# Mutating an antibody Fv against a Granulicatella copper ion binding protein

The target was the copper ion binding protein from Granulicatella.

Target sequence: MIKEFKVEGLKCSGCAKAVENAVSAVEGVEKASVDFEAKKLTVEFLQDKAEEQKIIEAVSKAGYQAELA

Starting Fv, numbered sequentially along each chain: VH: EVQLVESGGGLVQPGGSLRLSCAASGFTSRSPFIHWVRQAPGKGLEWVASIAPLQGITSYADSVKGRFTISADTSKNTAYLQMNSLRAEDTAVYYCARDEFGTNPGGDSSGSYIAYWGQGTLVTVSS VL: DIQMTQSPSSLSASVGDRVTITCRASQSISSYLAWYQQKPGKAPKLLIYSASNLQSGVPSRFSGSRSGTDFTLTISSLQPEDFATYYCQQDRSFPFTFGQGTKVEIK

Predicted structure:
Amino acid sequence: MIKEFKVEGLKCSGCAKAVENAVSAVEGVEKASVDFEAKKLTVEFLQDKAEEQKIIEAVSKAGYQAELA
Amino acid sequence: EVQLVESGGGLVQPGGSLRLSCAASGFTSRSPFIHWVRQAPGKGLEWVASIAPLQGITSYADSVKGRFTISADTSKNTAYLQMNSLRAEDTAVYYCARDEFGTNPGGDSSGSYIAYWGQGTLVTVSS
Amino acid sequence: DIQMTQSPSSLSASVGDRVTITCRASQSISSYLAWYQQKPGKAPKLLIYSASNLQSGVPSRFSGSRSGTDFTLTISSLQPEDFATYYCQQDRSFPFTFGQGTKVEIK
């Protein structure tokens, strides 16, 4: 499953990397990639192990904000 | 009531150092950044530095890189600006500022933006 | 770095006038633009965020708009308390950059 999220609070590439790291640590996430210029997070995950709400929560815990695009 | 209070400004000689503090209170949500923005007498606003306190990510204006250090102590809800090798052109009122996330549900970028400012603290660098 | 070119640098107006202030970004910043009001001796106050959203507690006579990289702050009917300096600021990415300011004075 591949989903895209709009991410707010990204002001630099280091912020983008922090979000990627936080989302990559969620159980069932296989790949997380942030396009800093588009402010967009793309997540590939296993549907039976991960869900969109857990991804949103991980971004929130990192100090940013995500919503499904 | 949300509040940001700066302290630590004063008169210092060129080449000297000062440490500014910004105490935050009343905030119930996280924000990605705390900022310092300065204003020289009679001049406009200039961004100086920012910190994302959860990750420790910092960013600096070119005019202060290598001389200023922003830091945060989340247990005290306080950010700091350590200013070394001060120059006359650093003379300014220094504002502490904090982001808020927008609440626009329409899909437009609402972003995070500076919503809260302290009263400012004056730094004068003069012989 | 993203440069913000604000115009005019000053203007004179009467109470009741419609006032417009413009900013141009040197590159695309989407809608990551804020407008601030500053009175002498005071901190800046946020008026508009994300180019067009009115901050809570700000009078509805203030509005913001975007056309590409051109941004406009409008005061529909100037009031005595609106005589101040106004700044735009891009908040898309560091380094944050401000326009030079527009001083609005009594005619």

Every structure and every change in binding described here came from prediction, not measurement.

## 1. Heavy-chain Leu54Asp

Heavy-chain Leu54, in CDR-H2, grazed target Lys61, Ala62 and Gly63. With Leu54Asp, predicted affinity fell sharply. The variant could not be placed reliably, perhaps because a charge was costly beside the small, uncharged target Ala62 and Gly63. The starting Fv remained the template, meaning the best design so far.

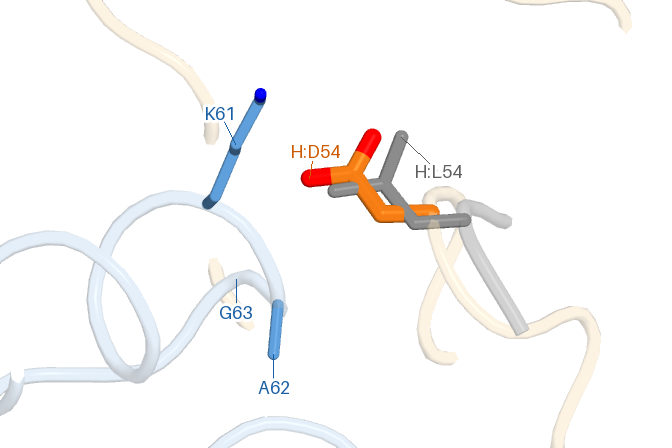
Heavy-chain Leu54Asp, with the old side chain in gray, the new one in orange, and target Lys61, Ala62 and Gly63 in blue. These views use one predicted model apiece and draw its polar contacts as dashes; some don't hold up in repeat predictions, and the text doesn't count them.

## 2. Light-chain Phe96Lys

Light-chain Phe96, in CDR-L3, rested against target Lys11. The Fv bearing Phe96Lys was predicted to engage the target far less tightly than the template did. No dependable binding arrangement emerged. The mutation probably removed aromatic packing while bringing two positive charges together.

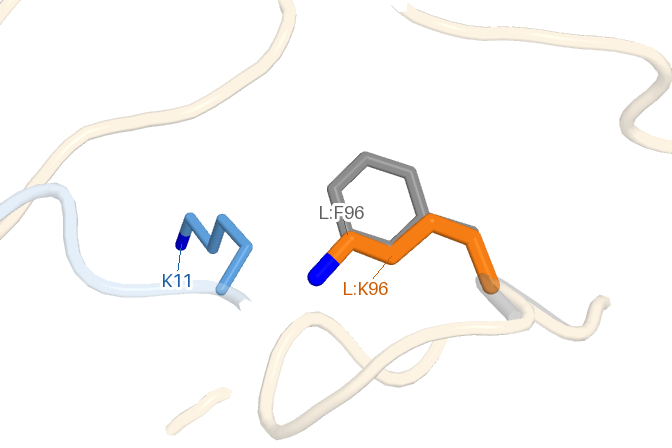
Light-chain Phe96Lys, overlaid on the template's pose, with target Lys11.

## 3. Heavy-chain Gly111Arg

Heavy-chain Gly111, in CDR-H3, hydrogen-bonded through its backbone to target Glu8. The computed binding call for Gly111Arg was a large loss. The variant's position on the target was uncertain. Glycine needs little room and permits unusual backbone angles, and the loop may have depended on either property.

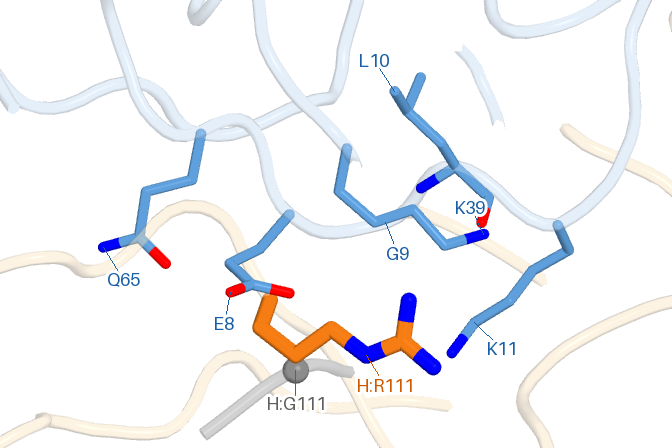
Heavy-chain Gly111Arg, overlaid on the template's pose, with target Glu8 to Lys11, Lys39 and Gln65.

## 4. Light-chain Phe94Tyr

Light-chain Phe94, in CDR-L3, lay against target Lys11, and their backbones shared a hydrogen bond. For Phe94Tyr, the predicted outcome was a large loss of affinity. The modelled complex was too uncertain to show new contacts. Tyrosine adds only a hydroxyl, which suggested a site with little tolerance for extra length or polarity.

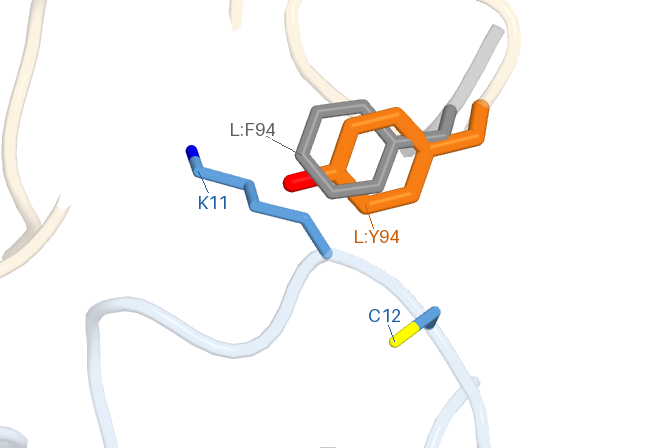
Light-chain Phe94Tyr, overlaid on the template's pose, with target Lys11 and Cys12.

## 5. Heavy-chain Phe101Asp

Heavy-chain Phe101, in CDR-H3, leaned on target Glu8, Tyr64 and Gln65. When the Fv was modified through Phe101Asp, its predicted affinity dropped steeply. No reliable placement was found. Aspartate presumably could not cover the surface the ring had covered, and target Glu8 may have repelled it.

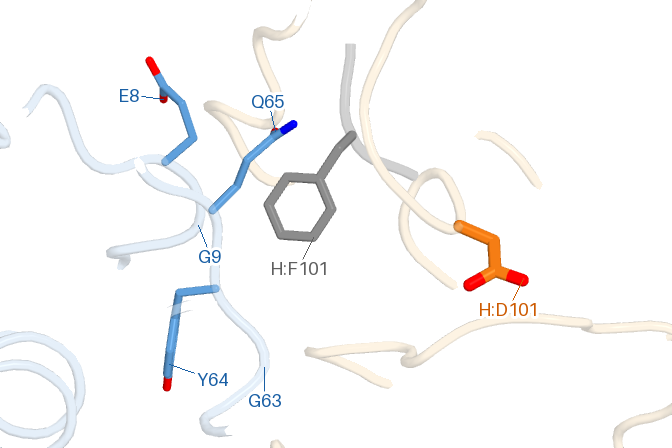
Heavy-chain Phe101Asp, overlaid on the template's pose, with target Glu8, Gly9 and Gly63 to Gln65.

## 6. Heavy-chain Phe33Asp

Heavy-chain Phe33, in CDR-H1, sat against target Lys11 and Cys15. The Phe33Asp variant was expected to hold the target much more weakly than the template. Its binding geometry remained unresolved. Any attraction to the lysine's charge apparently failed to replace the ring's nonpolar packing.

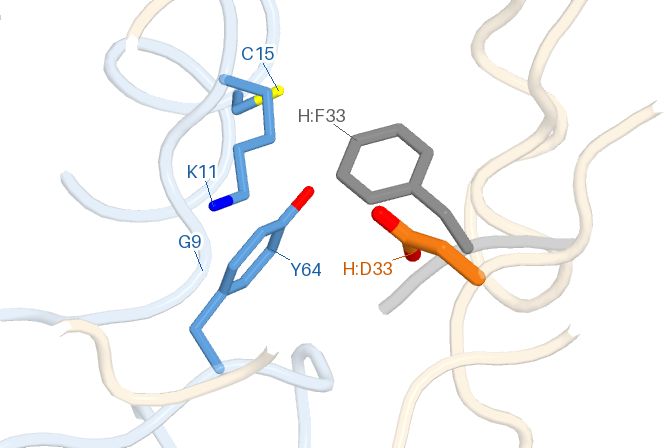
Heavy-chain Phe33Asp, overlaid on the template's pose, with target Gly9, Lys11, Cys15 and Tyr64.

## 7. Light-chain Ser93Gln

Light-chain Ser93, in CDR-L3, contacted target Phe36. The binding prediction for Ser93Gln was a gain, and this variant became the template. Glutamine only brushed target Lys11 and Phe36, so the contacts did not explain the improvement.

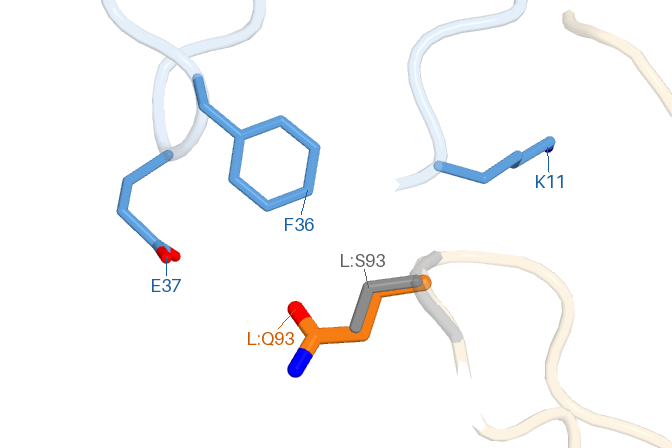
Light-chain Ser93Gln with target Lys11, Phe36 and Glu37.

## 8. Heavy-chain Ile57Asp

Heavy-chain Ile57, in CDR-H2, lightly touched target Cys12, Gly14, Cys15, Ala18 and Tyr64. For Ile57Asp, the computed outcome was a loss of affinity.

Aspartate settled against target Gly14, and heavy-chain Gly111 regained a hydrogen bond to target Glu8. However, heavy-chain Leu54 lost its packing with target Ala62, and heavy-chain Gln55 its hydrogen bond to target Tyr64. A charge on this largely nonpolar patch may have shifted the loop.

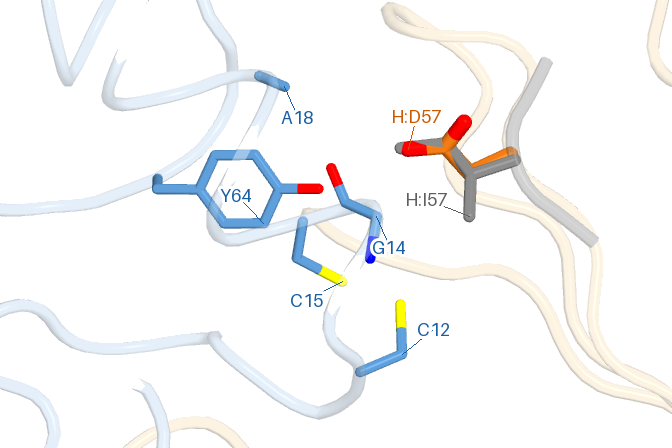
Heavy-chain Ile57Asp with target Cys12, Gly14, Cys15, Ala18 and Tyr64.

## 9. Light-chain Phe94Tyr on the Ser93Gln template

In this template, light-chain Phe94 kept its backbone hydrogen bond with target Lys11 and pressed against both Lys11 and Cys12. With Phe94Tyr, modelled affinity fell sharply. As before, the variant had no trustworthy placement, suggesting that the neighbouring mutation had done nothing to accommodate the hydroxyl.

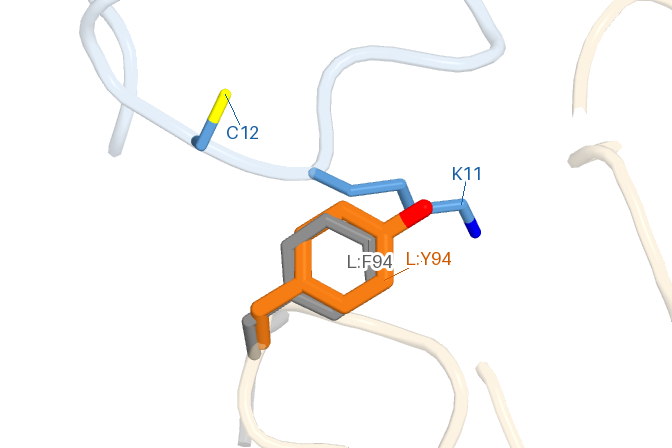
Light-chain Phe94Tyr with target Lys11 and Cys12.

## 10. Light-chain Phe94Ala

Phe94Ala removed the light-chain ring that lay against target Lys11 and Cys12. The resulting Fv was predicted to bind far less tightly than the template.

Alanine scarcely reached target Lys11, and heavy-chain Arg30 lost its hold on target Lys61. New contacts, including a salt bridge from heavy-chain Asp99 to target Lys11, did not compensate. Together with the tyrosine results, this pointed to a need for phenylalanine's particular size and nonpolar character.

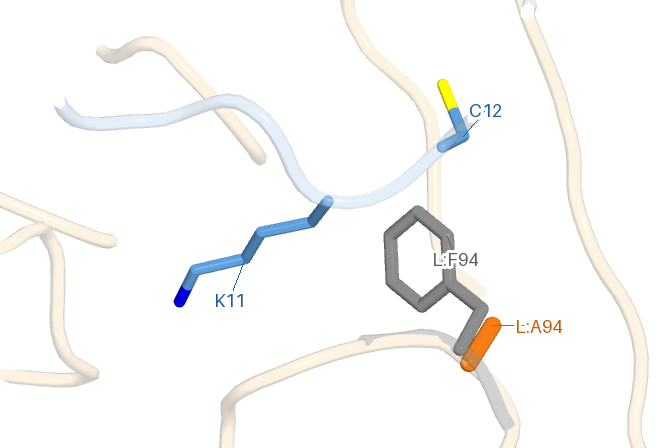
Light-chain Phe94Ala with target Lys11 and Cys12.

## 11. Light-chain Phe96Tyr

Light-chain Phe96 met target Lys11 through packing alone. The computed binding call for Phe96Tyr was a gain, and the mutation joined Ser93Gln in the template.

Tyrosine preserved the packing and added a hydrogen bond to target Lys11. Elsewhere, the backbone of heavy-chain Ser109 gained a hydrogen bond to target Lys6, while heavy-chain Arg30 let go of target Lys61. Unlike lysine at this position, tyrosine kept the ring and offered the target's amine a polar partner, which plausibly accounted for the difference.

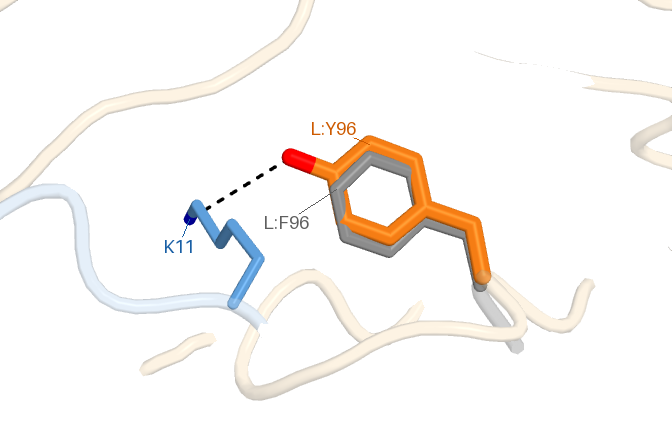
Light-chain Phe96Tyr with target Lys11.

## 12. Heavy-chain Asp99Gly

Heavy-chain Asp99, in CDR-H3, made only glancing contact with target Lys11. The predicted outcome of Asp99Gly was reduced affinity. Glycine made no consistent contact, and heavy-chain Ser109 lost interactions with target Lys6 and Glu8. The aspartate may have supported the loop's shape or supplied a helpful negative charge near target Lys11.

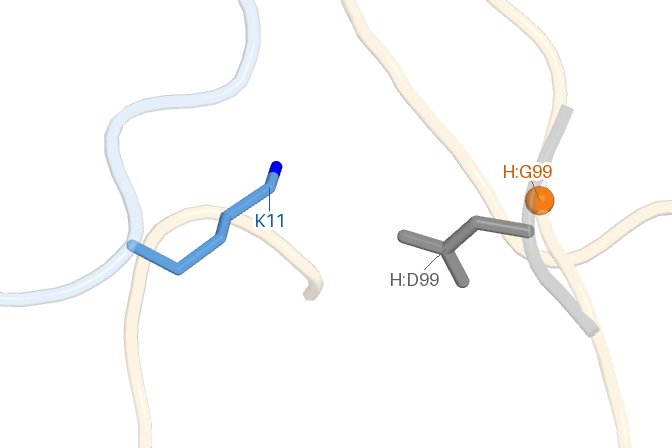
Heavy-chain Asp99Gly with target Lys11.

## 13. Light-chain Tyr32Trp

Light-chain Tyr32, in CDR-L1, lay against target Glu8 and hydrogen-bonded to it. Once Tyr32Trp was introduced, predicted affinity fell a long way.

Tryptophan rested on target Lys39 instead, and heavy-chain Phe101 and Ser109 lost contacts with target Gly9 and Lys6, respectively. The bulkier ring probably could not reproduce tyrosine's bonding geometry with target Glu8.

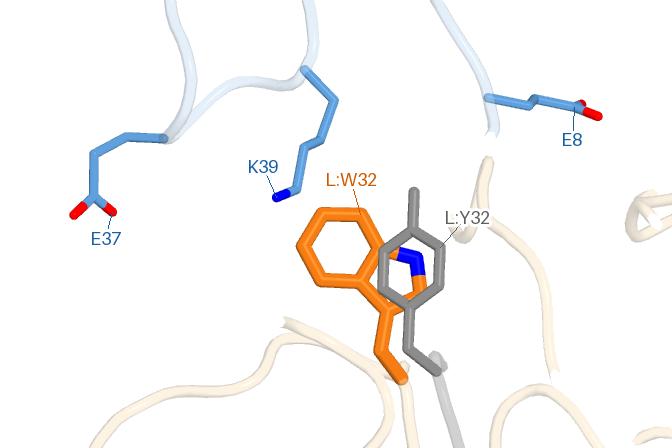
Light-chain Tyr32Trp with target Glu8, Glu37 and Lys39.

## 14. Heavy-chain Gly111Glu

In this template, heavy-chain Gly111 only skimmed target Glu8. The Fv bearing Gly111Glu was computed to engage the target far less tightly than the template did.

Glutamate formed salt bridges with target Lys11 and Lys39 and a hydrogen bond to the backbone of target Gly9. It also pressed against the like-charged target Glu8, which lost its packing with light-chain Tyr32 and heavy-chain Ser109. Repulsion may have contributed, but since arginine also fared badly, crowding or backbone strain was the likelier shared cause.

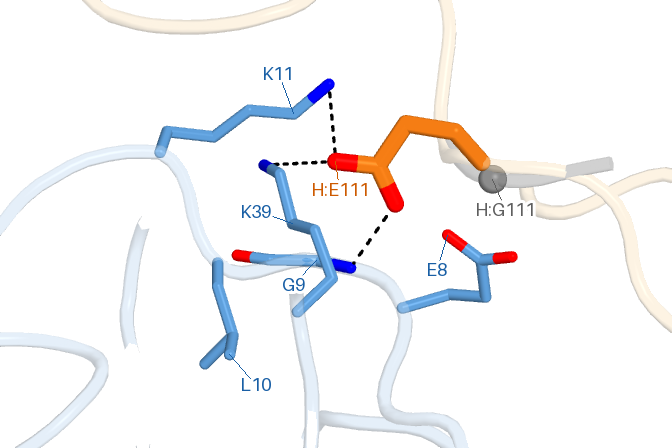
Heavy-chain Gly111Glu with target Glu8 to Lys11 and Lys39.

## 15. Light-chain Tyr32Thr

Tyr32Thr put a short hydroxyl-bearing side chain in place of the light-chain tyrosine that touched and hydrogen-bonded to target Glu8. The binding prediction was a loss.

Threonine had no stable contact with the target, and heavy-chain Phe101 again lost its packing with target Gly9. As with tryptophan, the bond to target Glu8 disappeared, suggesting that the placement of the hydroxyl mattered.

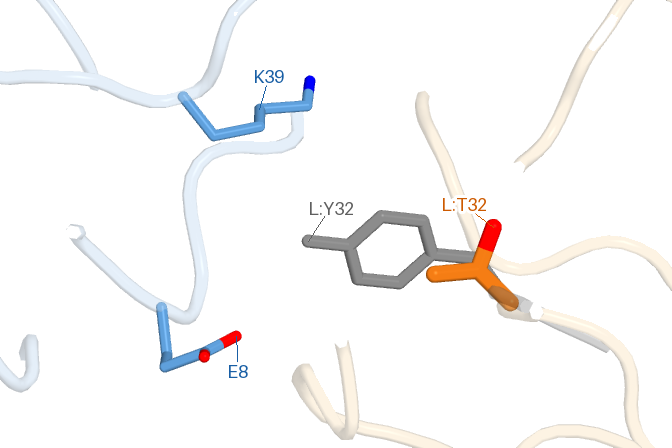
Light-chain Tyr32Thr with target Glu8 and Lys39.

## 16. Heavy-chain Gln55Ser

Heavy-chain Gln55, in CDR-H2, rested on target Ala18. For Gln55Ser, the predicted outcome was a gain of affinity, and the mutation was carried into the template.

Serine nestled against target Tyr64 and hydrogen-bonded to it. Heavy-chain Leu54 gained packing with target Ala62 and Gly63, as did heavy-chain Ile57 with target Cys15, although CDR-H3 gave up some contact with target Glu8 and Gly9. The shorter side chain probably let its hydrophobic neighbours settle closer.

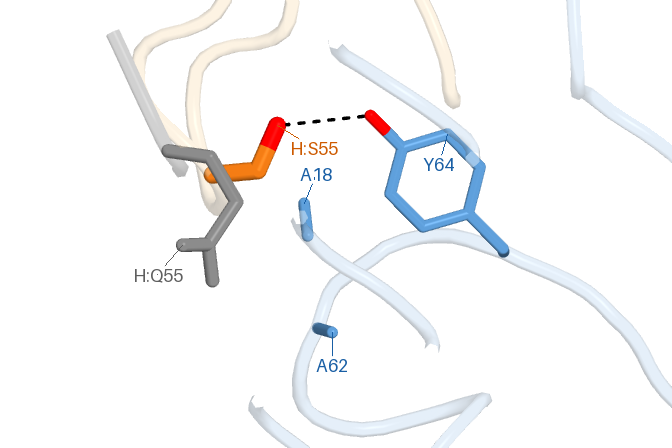
Heavy-chain Gln55Ser with target Ala18, Ala62 and Tyr64.

## 17. Heavy-chain Pro32Leu

Heavy-chain Pro32, in CDR-H1, just reached target Gly63. With Pro32Leu, modelled affinity dropped steeply.

Leucine contacted target Gly9, Gly63 and Tyr64, but heavy-chain Ser109 lost hydrogen bonds to target Lys6 and Gln65. The added bulk, or the loss of proline's rigidity, may have disturbed the seating of the loops.

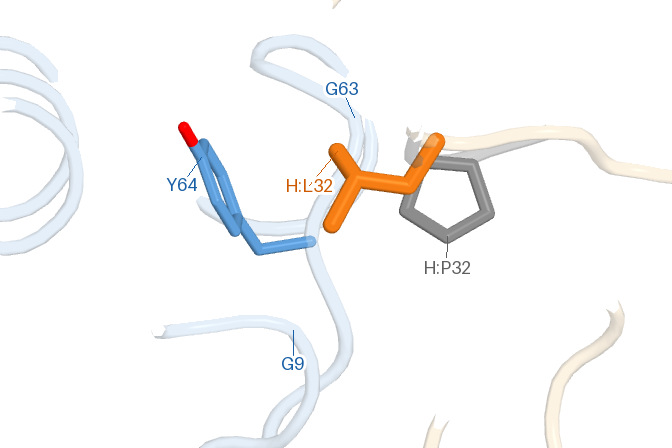
Heavy-chain Pro32Leu with target Gly9, Gly63 and Tyr64.

## Final design and what the predictions favored

The best design was variant 16, combining light-chain Ser93Gln + Phe96Tyr with heavy-chain Gln55Ser. It was predicted to bind far better than the starting Fv, and its interface was modelled with confidence.

Final sequence: VH: EVQLVESGGGLVQPGGSLRLSCAASGFTSRSPFIHWVRQAPGKGLEWVASIAPLSGITSYADSVKGRFTISADTSKNTAYLQMNSLRAEDTAVYYCARDEFGTNPGGDSSGSYIAYWGQGTLVTVSS VL: DIQMTQSPSSLSASVGDRVTITCRASQSISSYLAWYQQKPGKAPKLLIYSASNLQSGVPSRFSGSRSGTDFTLTISSLQPEDFATYYCQQDRQFPYTFGQGTKVEIK

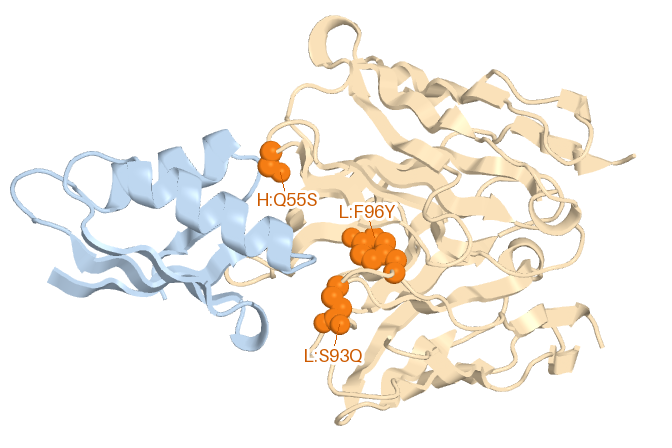
The whole final complex, with the target in pale blue, the Fv in pale orange and the side chains that differ from the start as orange spheres.

The predictions favored aromatic rings around target Lys11: phenylalanine at heavy-chain 33 and light-chain 94, and tyrosine at light-chain 96, although that tyrosine's hydrogen bond was absent from the final model. The backbones of light-chain Asp91 and Phe94 and heavy-chain Ser112 also bonded to this lysine. Target Glu8 was best served by light-chain Tyr32 and by heavy-chain Phe101, which also covered target Tyr64 and Gln65.

In CDR-H2, the models preferred hydrophobic heavy-chain Leu54 and Ile57, with a small, polar Ser55 bonding to target Tyr64. Light-chain Gln93, beside target Phe36, was favored for unclear reasons. Light-chain Arg92 held target Glu37 and Lys39, and heavy-chain Ser109 bonded to target Lys6, Gln65 and Glu67, but neither position was varied.

The predictions argued against charges in place of hydrophobic side chains, against resizing light-chain Tyr32 or Phe94, and against replacing heavy-chain Pro32, Asp99 or Gly111, which may have shaped their loops despite touching the target only lightly. Extra contacts at a mutated position were a poor guide to predicted affinity when they came at the cost of interactions elsewhere.